# Reading a nanobody interface through its substitutions

An asparagine in a loop of the target, an FeS cluster biogenesis domain-containing protein, is hydrogen-bonded by all three binding loops (CDRs) of the starting nanobody. Acidic residues and hydrophobic patches surround it. Every structure and binding effect here is predicted by computation rather than measured at the bench.

Target sequence: MKYLIDAIMDIAKENPDGFTIELSTLLKVEKGFSIAYKETQNCFGVDGLEIVIEHAKRHGNVVGGWLNEDNNLFYFDSVKILEDEREAIRLGIENEQIAIFDLTNLRLIKL

Starting binder: QVQLVESGGGMVQPGGSLRLSCAASGFTFSEYGMSWVRRAPGKGPEWVSTINGVYGITDYADSVKGRFTISRDNAKNTLYLQMNSLKPEDTALYYCAKEYSPSGVSFYYWGQGTQVTVSS

The asparagine is target Asn42. Numbering runs sequentially along each chain and follows no antibody scheme.

Mutant 1. Y55I, applied to the starting design, yields a far looser predicted binder. In CDR2, binder Tyr55 rests against target Cys43 and Ile51. With isoleucine, the binder has no reliable placement, which suggests that a shorter, branched side chain cannot replace the ring. The start remains the running best.

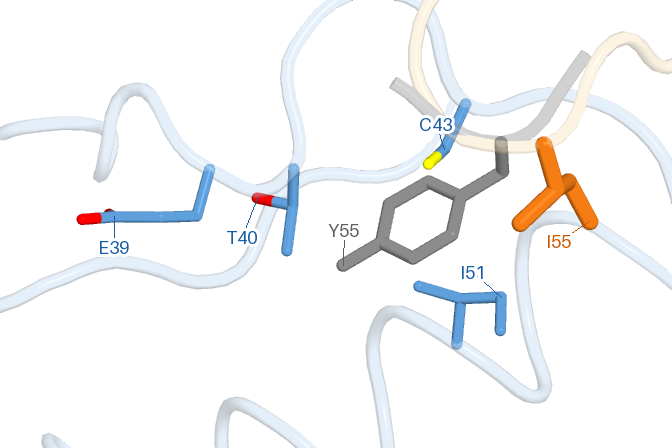
Y55I is shown with the old side chain gray, the new one orange, and target Glu39, Thr40, Cys43 and Ile51 blue. Only one of the repeated predictions is pictured each time, with dashes for its possible hydrogen bonds; the text follows the consensus of the predictions, so the two can differ.

Mutant 2. With Y32L, predicted affinity goes sharply down. Binder Tyr32, in CDR1, lies against target Gln41 and hydrogen-bonds to target Glu96. A leucine side chain cannot make that bond, a plausible cause, although the new complex is too uncertain to inspect. Tyrosine stays.

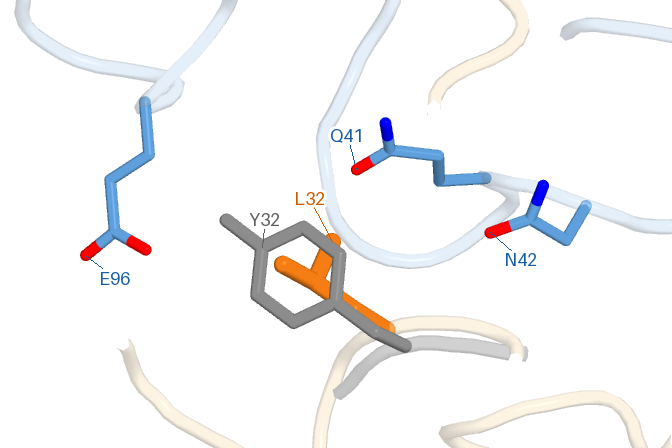
Y32L is shown beside target Gln41, Asn42 and Glu96.

Mutant 3. Consider Y100G, which is predicted to help binding. In CDR3, binder Tyr100 contacts target Gln41 and hydrogen-bonds to the target backbone from Glu96 to Ile98. Glycine gives this up and bonds through its backbone to target Asn42. Binder Glu31 and Tyr55 gain hydrogen bonds, while binder Glu99 and Ser101 lose some. Removing the ring may let the loops settle better, so even a residue with many contacts can be worth replacing. This becomes the running best.

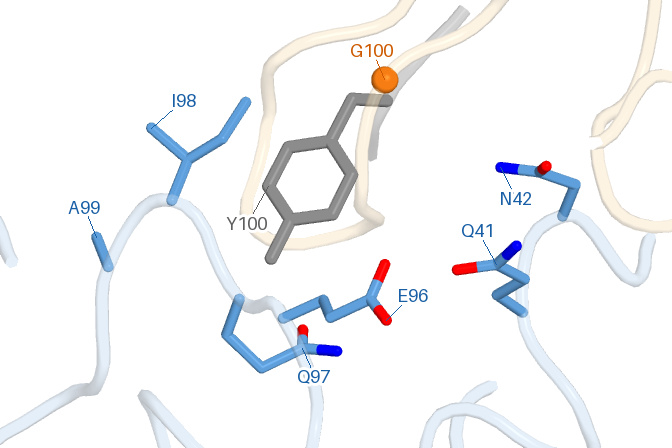
Y100G is shown with target Gln41, Asn42 and Glu96 through Ala99.

Mutant 4. The model suggests that T50R, N52D, D59V and E99L together leave affinity far lower than before. In the running best, binder Thr50 touches target Phe44, binder Asn52 bonds to the backbone of target Gln41 and Asn42, binder Asp59 meets target Leu73, and binder Glu99 bonds to target Tyr75. No trustworthy complex emerges for the mutant. Crowding or lost hydrogen bonds could be responsible, but no single substitution can be blamed, and none is kept.

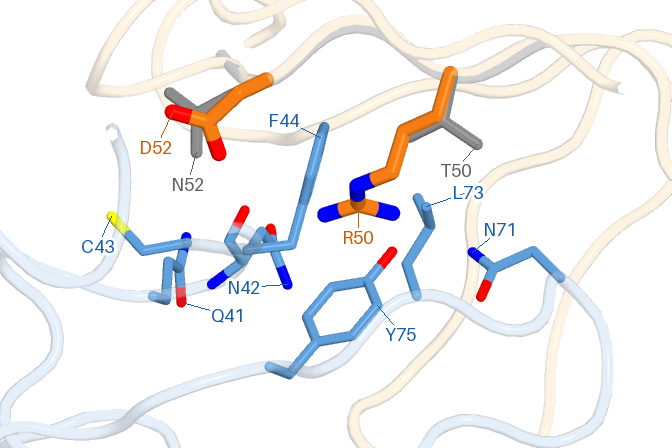
T50R and N52D are overlaid on the earlier pose near target Gln41, Asn42 and Phe44.

Mutant 5. Combining N52S, D59S, S103Y and S106G gives a binder expected to be much looser than the running best. Binder Asn52 and Asp59 change again, now with CDR3 serines that bond to the target's Ala99 backbone (position 103) and Asp70 (position 106). The mutant cannot be placed with confidence, and the four effects cannot be separated. All are dropped.

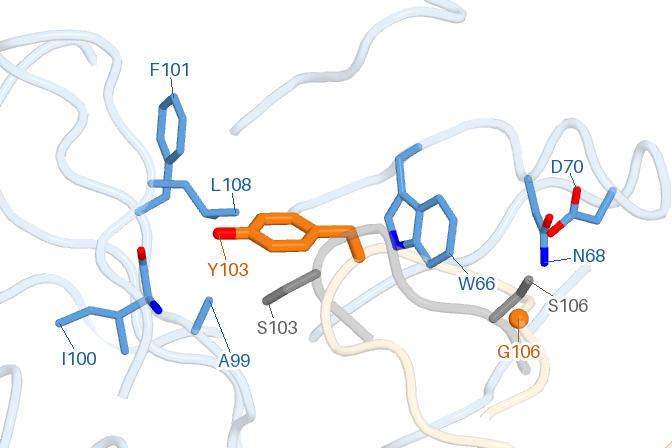
S103Y and S106G are overlaid on the earlier pose near target Trp66, Asp70 and Ala99.

Mutant 6. T50H, applied alone, yields a far looser predicted binder. Binder Thr50, in CDR2, sits against target Phe44, where a histidine ring may simply lack room. The model finds no dependable pose to confirm this, and threonine stays.

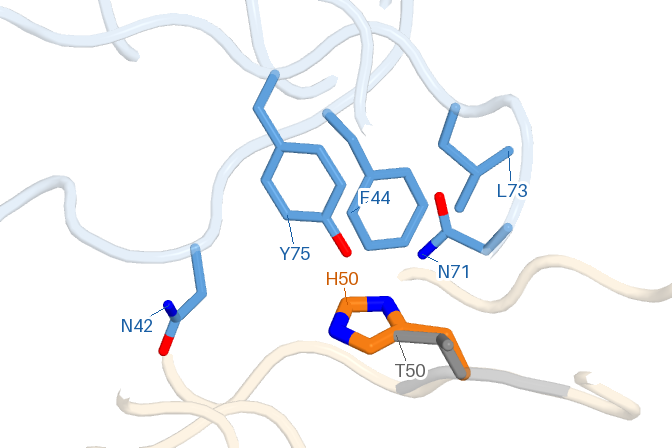
T50H is overlaid on the earlier pose near target Phe44, Leu73 and Tyr75.

Mutant 7. With Y55I, now on the Gly100 background, predicted affinity falls steeply. Here binder Tyr55 bonds to the backbone of target Glu39 as well as covering target Cys43 and Ile51. Isoleucine offers neither hydroxyl nor ring, and the complex is again unresolved. The running best is unchanged.

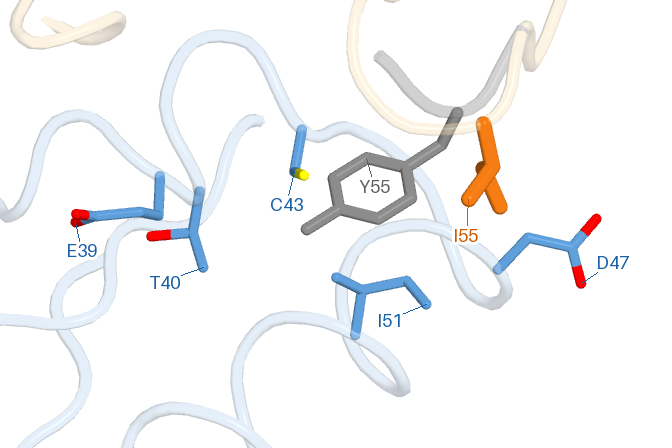
Y55I is shown with target Glu39, Cys43, Asp47 and Ile51.

Mutant 8. Consider V54R, which is predicted to help binding greatly. Binder Val54, in CDR2, makes no lasting contact, whereas arginine reaches target Glu39. A long, positive side chain plausibly suits this acidic spot, although no salt bridge is modelled there. Elsewhere, binder Ser103 gains hydrogen bonds to target Asp77, and binder Glu31 loses its salt bridge to target Lys38. The substitution is carried forward.

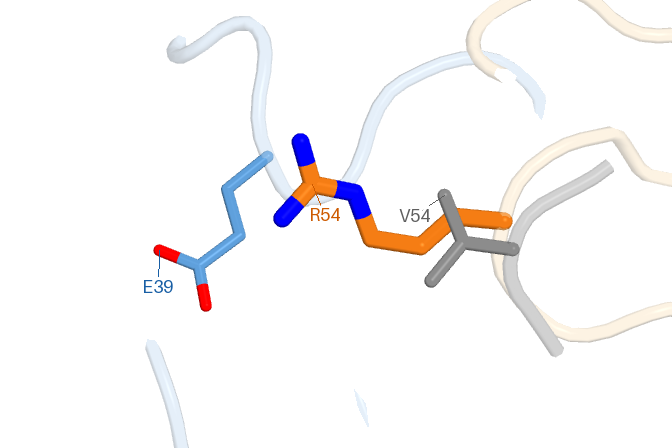
V54R is shown beside target Glu39.

Mutant 9. The model suggests that S103I leaves affinity lower than before. Binder Ser103 touches target Trp66 and hydrogen-bonds to target Asp77. Isoleucine lies instead against target Ser34, Ile35 and Ala36, and binder Val105 loses target Ile98. The new packing apparently does not repay these losses, so serine stays.

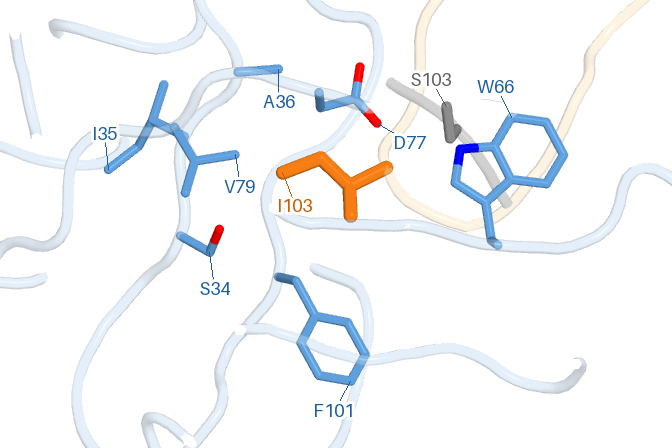
S103I is shown with target Ser34, Ile35, Ala36, Trp66 and Asp77.

Mutant 10. Combining S101H, P102S, V105F and F107H in CDR3 gives a binder expected to be tighter than the running best. At binder position 101, histidine trades serine's hydrogen bonds to target Gln41 and Gln97 for bonds to target Asn42 and Asp77, keeping the backbone pairing with target Ile98. Binder Ser102 meets target Ala99 as proline does, binder Phe105 takes over valine's contacts with target Ile98 and Leu108, and binder His107 grazes target Ile98 where phenylalanine has no stable partner. The new bonds are a tempting explanation, but the gain belongs to the group. All four are kept.

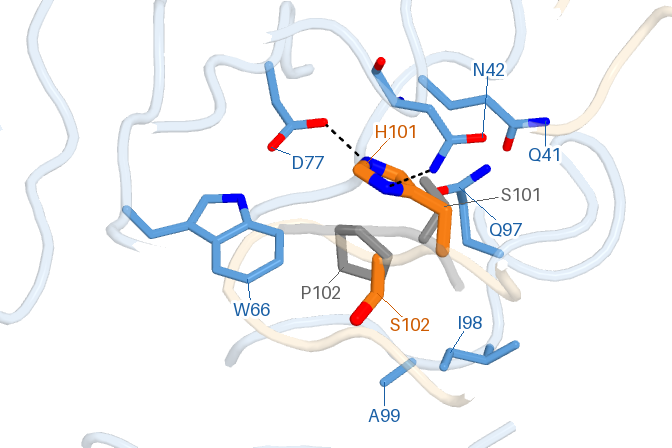
S101H and P102S are shown with target Gln41, Asn42, Asp77, Ile98 and Ala99.

Mutant 11. S103W yields a binder predicted to be equivalent to the running best. Serine's bond to target Asp77 gives way to packing against target Gly64, Trp66, Asp77 and Phe101, while binder His101 loses hydrogen bonds to target Asn42 and Asp77. The gains and losses may cancel. Serine is retained.

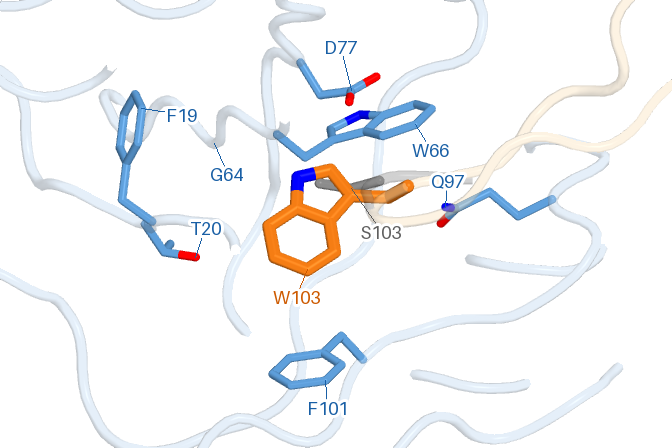
S103W is shown among target Gly64, Trp66, Asp77 and Phe101.

Mutant 12. With R54S, S103D, G104A and F105I, predicted affinity drops sharply. Binder residue 54 now only brushes target Glu39, residue 103 leaves target Asp77, residue 104 loses its faint contacts, and residue 105 releases target Ile98 and Leu108. Removing a positive charge and adding a negative one probably suits this acidic surface poorly, though lost packing could matter as much. None is adopted.

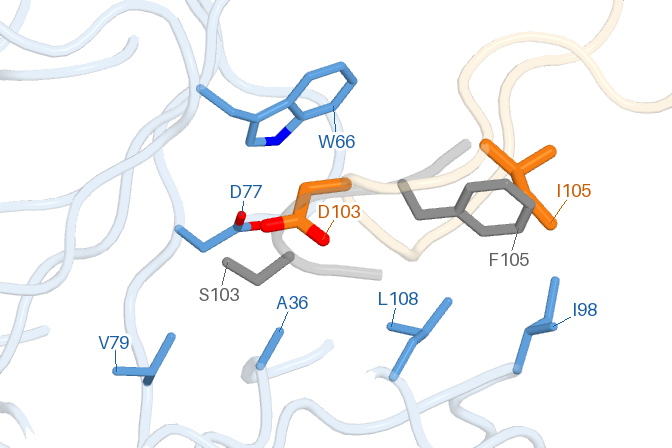
S103D and F105I are shown with target Trp66, Asp77, Ile98 and Leu108.

Mutant 13. Consider S102G, which leaves predicted binding essentially unchanged. Serine's packing against target Ala99 becomes a scatter of light touches, while binder Ser103 shifts its bonding from target Asp77 to target Ser34 and the Ala99 backbone. The loop seems able to find a comparable arrangement. The running best stands.

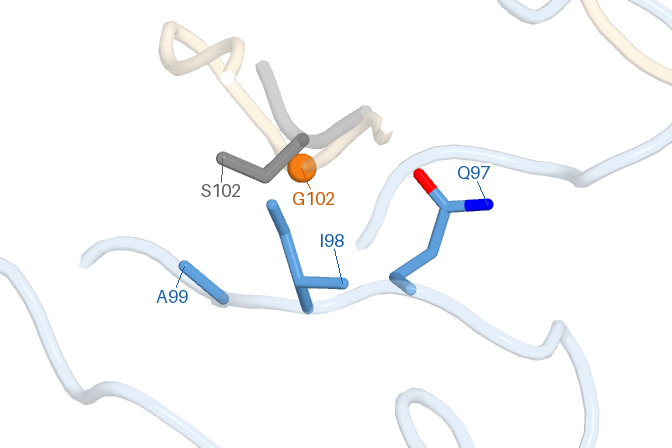
S102G is shown beside target Gln97, Ile98 and Ala99.

Mutant 14. The model suggests that H101Q leaves affinity lower than before. Glutamine still contacts target Gln41 and bonds to target Asn42, but lacks histidine's bonds to target Asp77 and to the target backbone at Asn42 and Ile98. The rigid ring may be better at holding these partners together. Histidine stays.

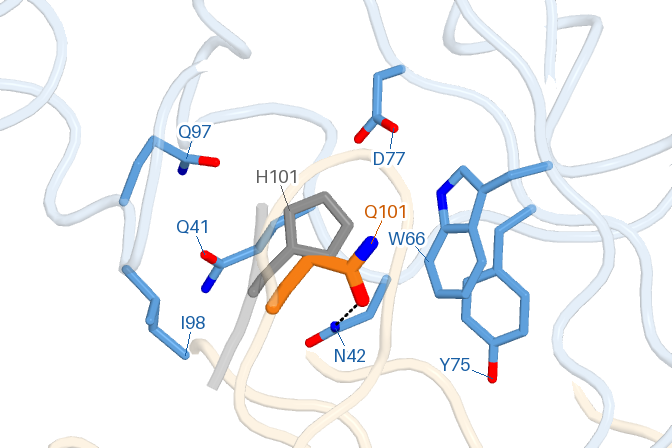
H101Q is shown with target Gln41, Asn42, Asp77 and Ile98.

Mutant 15. G104D gives a binder expected to be looser than the running best. Binder Gly104 lightly touches target Trp66 and Asp77, whereas aspartate leans on target Ile98. Hydrogen bonds from binder Tyr32 to target Glu96 and from binder Glu99 to target Asn42 disappear. A charge beside a hydrophobic residue, or a less flexible loop, may be the cost. Glycine stays.

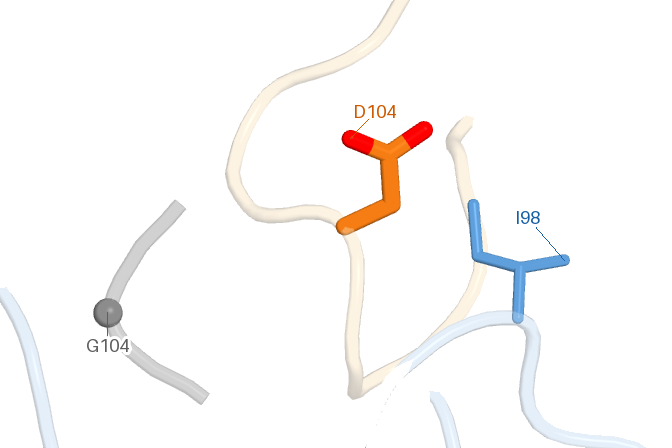
G104D is shown near target Ile98, with the old binder overlaid on the new pose.

Mutant 16. G33H yields a far looser predicted binder. Binder Gly33, in CDR1, bonds through its backbone to target Asn42. So close an approach probably leaves no room for a ring, although the mutant has no convincing pose in which to check. It is set aside.

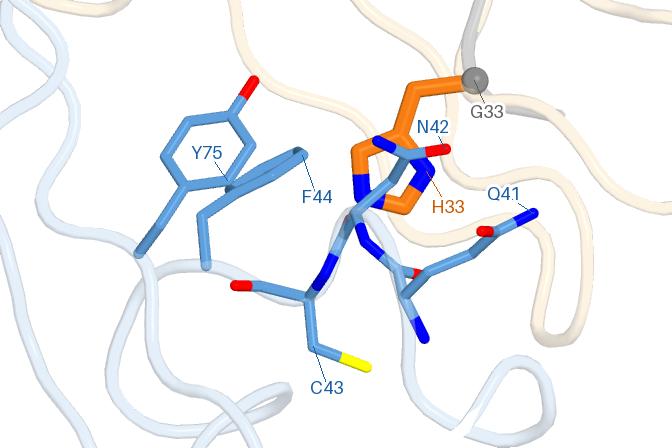
G33H is overlaid on the earlier pose near target Asn42, Phe44 and Tyr75.

Mutant 17. With S103T, predicted affinity stays about level. Threonine lacks serine's hydrogen bond to target Asp77 but still rests against it and adds target Ala36, while binder Ser102 and Phe105 gain contacts with target Ala99. The exchange appears even, and serine is retained.

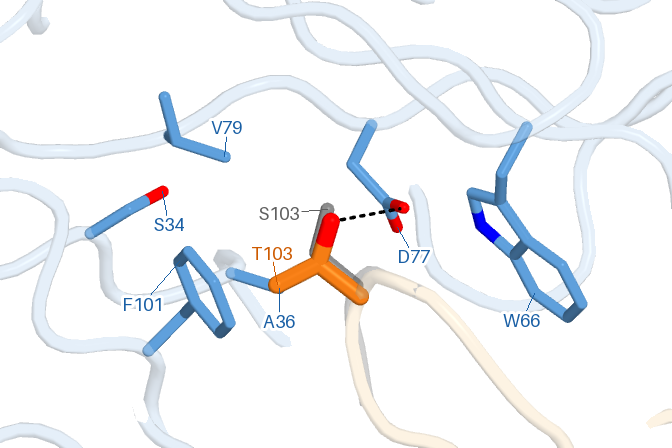
S103T is shown with target Ala36, Trp66 and Asp77.

The best design overall is mutant 10, which carries V54R, Y100G, S101H, P102S, V105F and F107H. It is predicted to bind far better than the start, with a confidently modelled interface.

Final binder: QVQLVESGGGMVQPGGSLRLSCAASGFTFSEYGMSWVRRAPGKGPEWVSTINGRYGITDYADSVKGRFTISRDNAKNTLYLQMNSLKPEDTALYYCAKEGHSSGFSHYYWGQGTQVTVSS

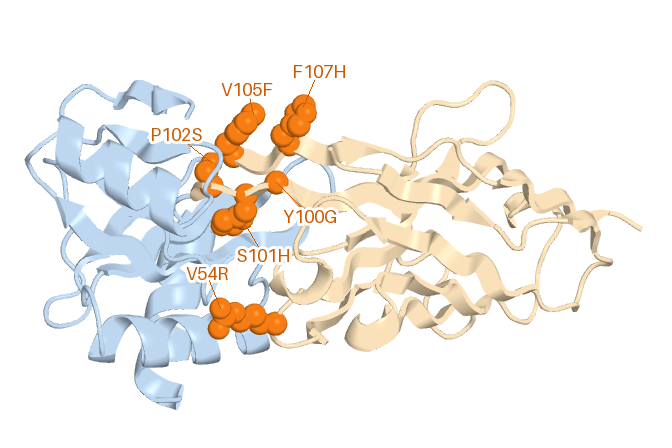
The final complex shows the target in pale blue and the binder in pale orange, with side chains that differ from the start as orange spheres.

For this target, the predictions favor a binder that fits closely around the loop bearing Asn42. In CDR1 and CDR2, that means tyrosines at 32 and 55, which both pack and hydrogen-bond, compact residues such as Gly33 and Thr50, and arginine at 54 to reach target Glu39. Binder Asn52 and Glu99 also bond to this loop, though neither is tested alone.

In CDR3, the predictions favor glycine at 100 and histidine at 101, which links target Asn42 and Asp77. Binder Phe105 covers target Ile98 and Leu108, although its own contribution is not isolated. Position 103 accepts serine, threonine or tryptophan, all of which stay in contact with target Asp77. The changes to avoid, on these predictions, are aliphatic replacements for the two tyrosines, bulk at 33 or 50, isoleucine at 103 and aspartate at 104.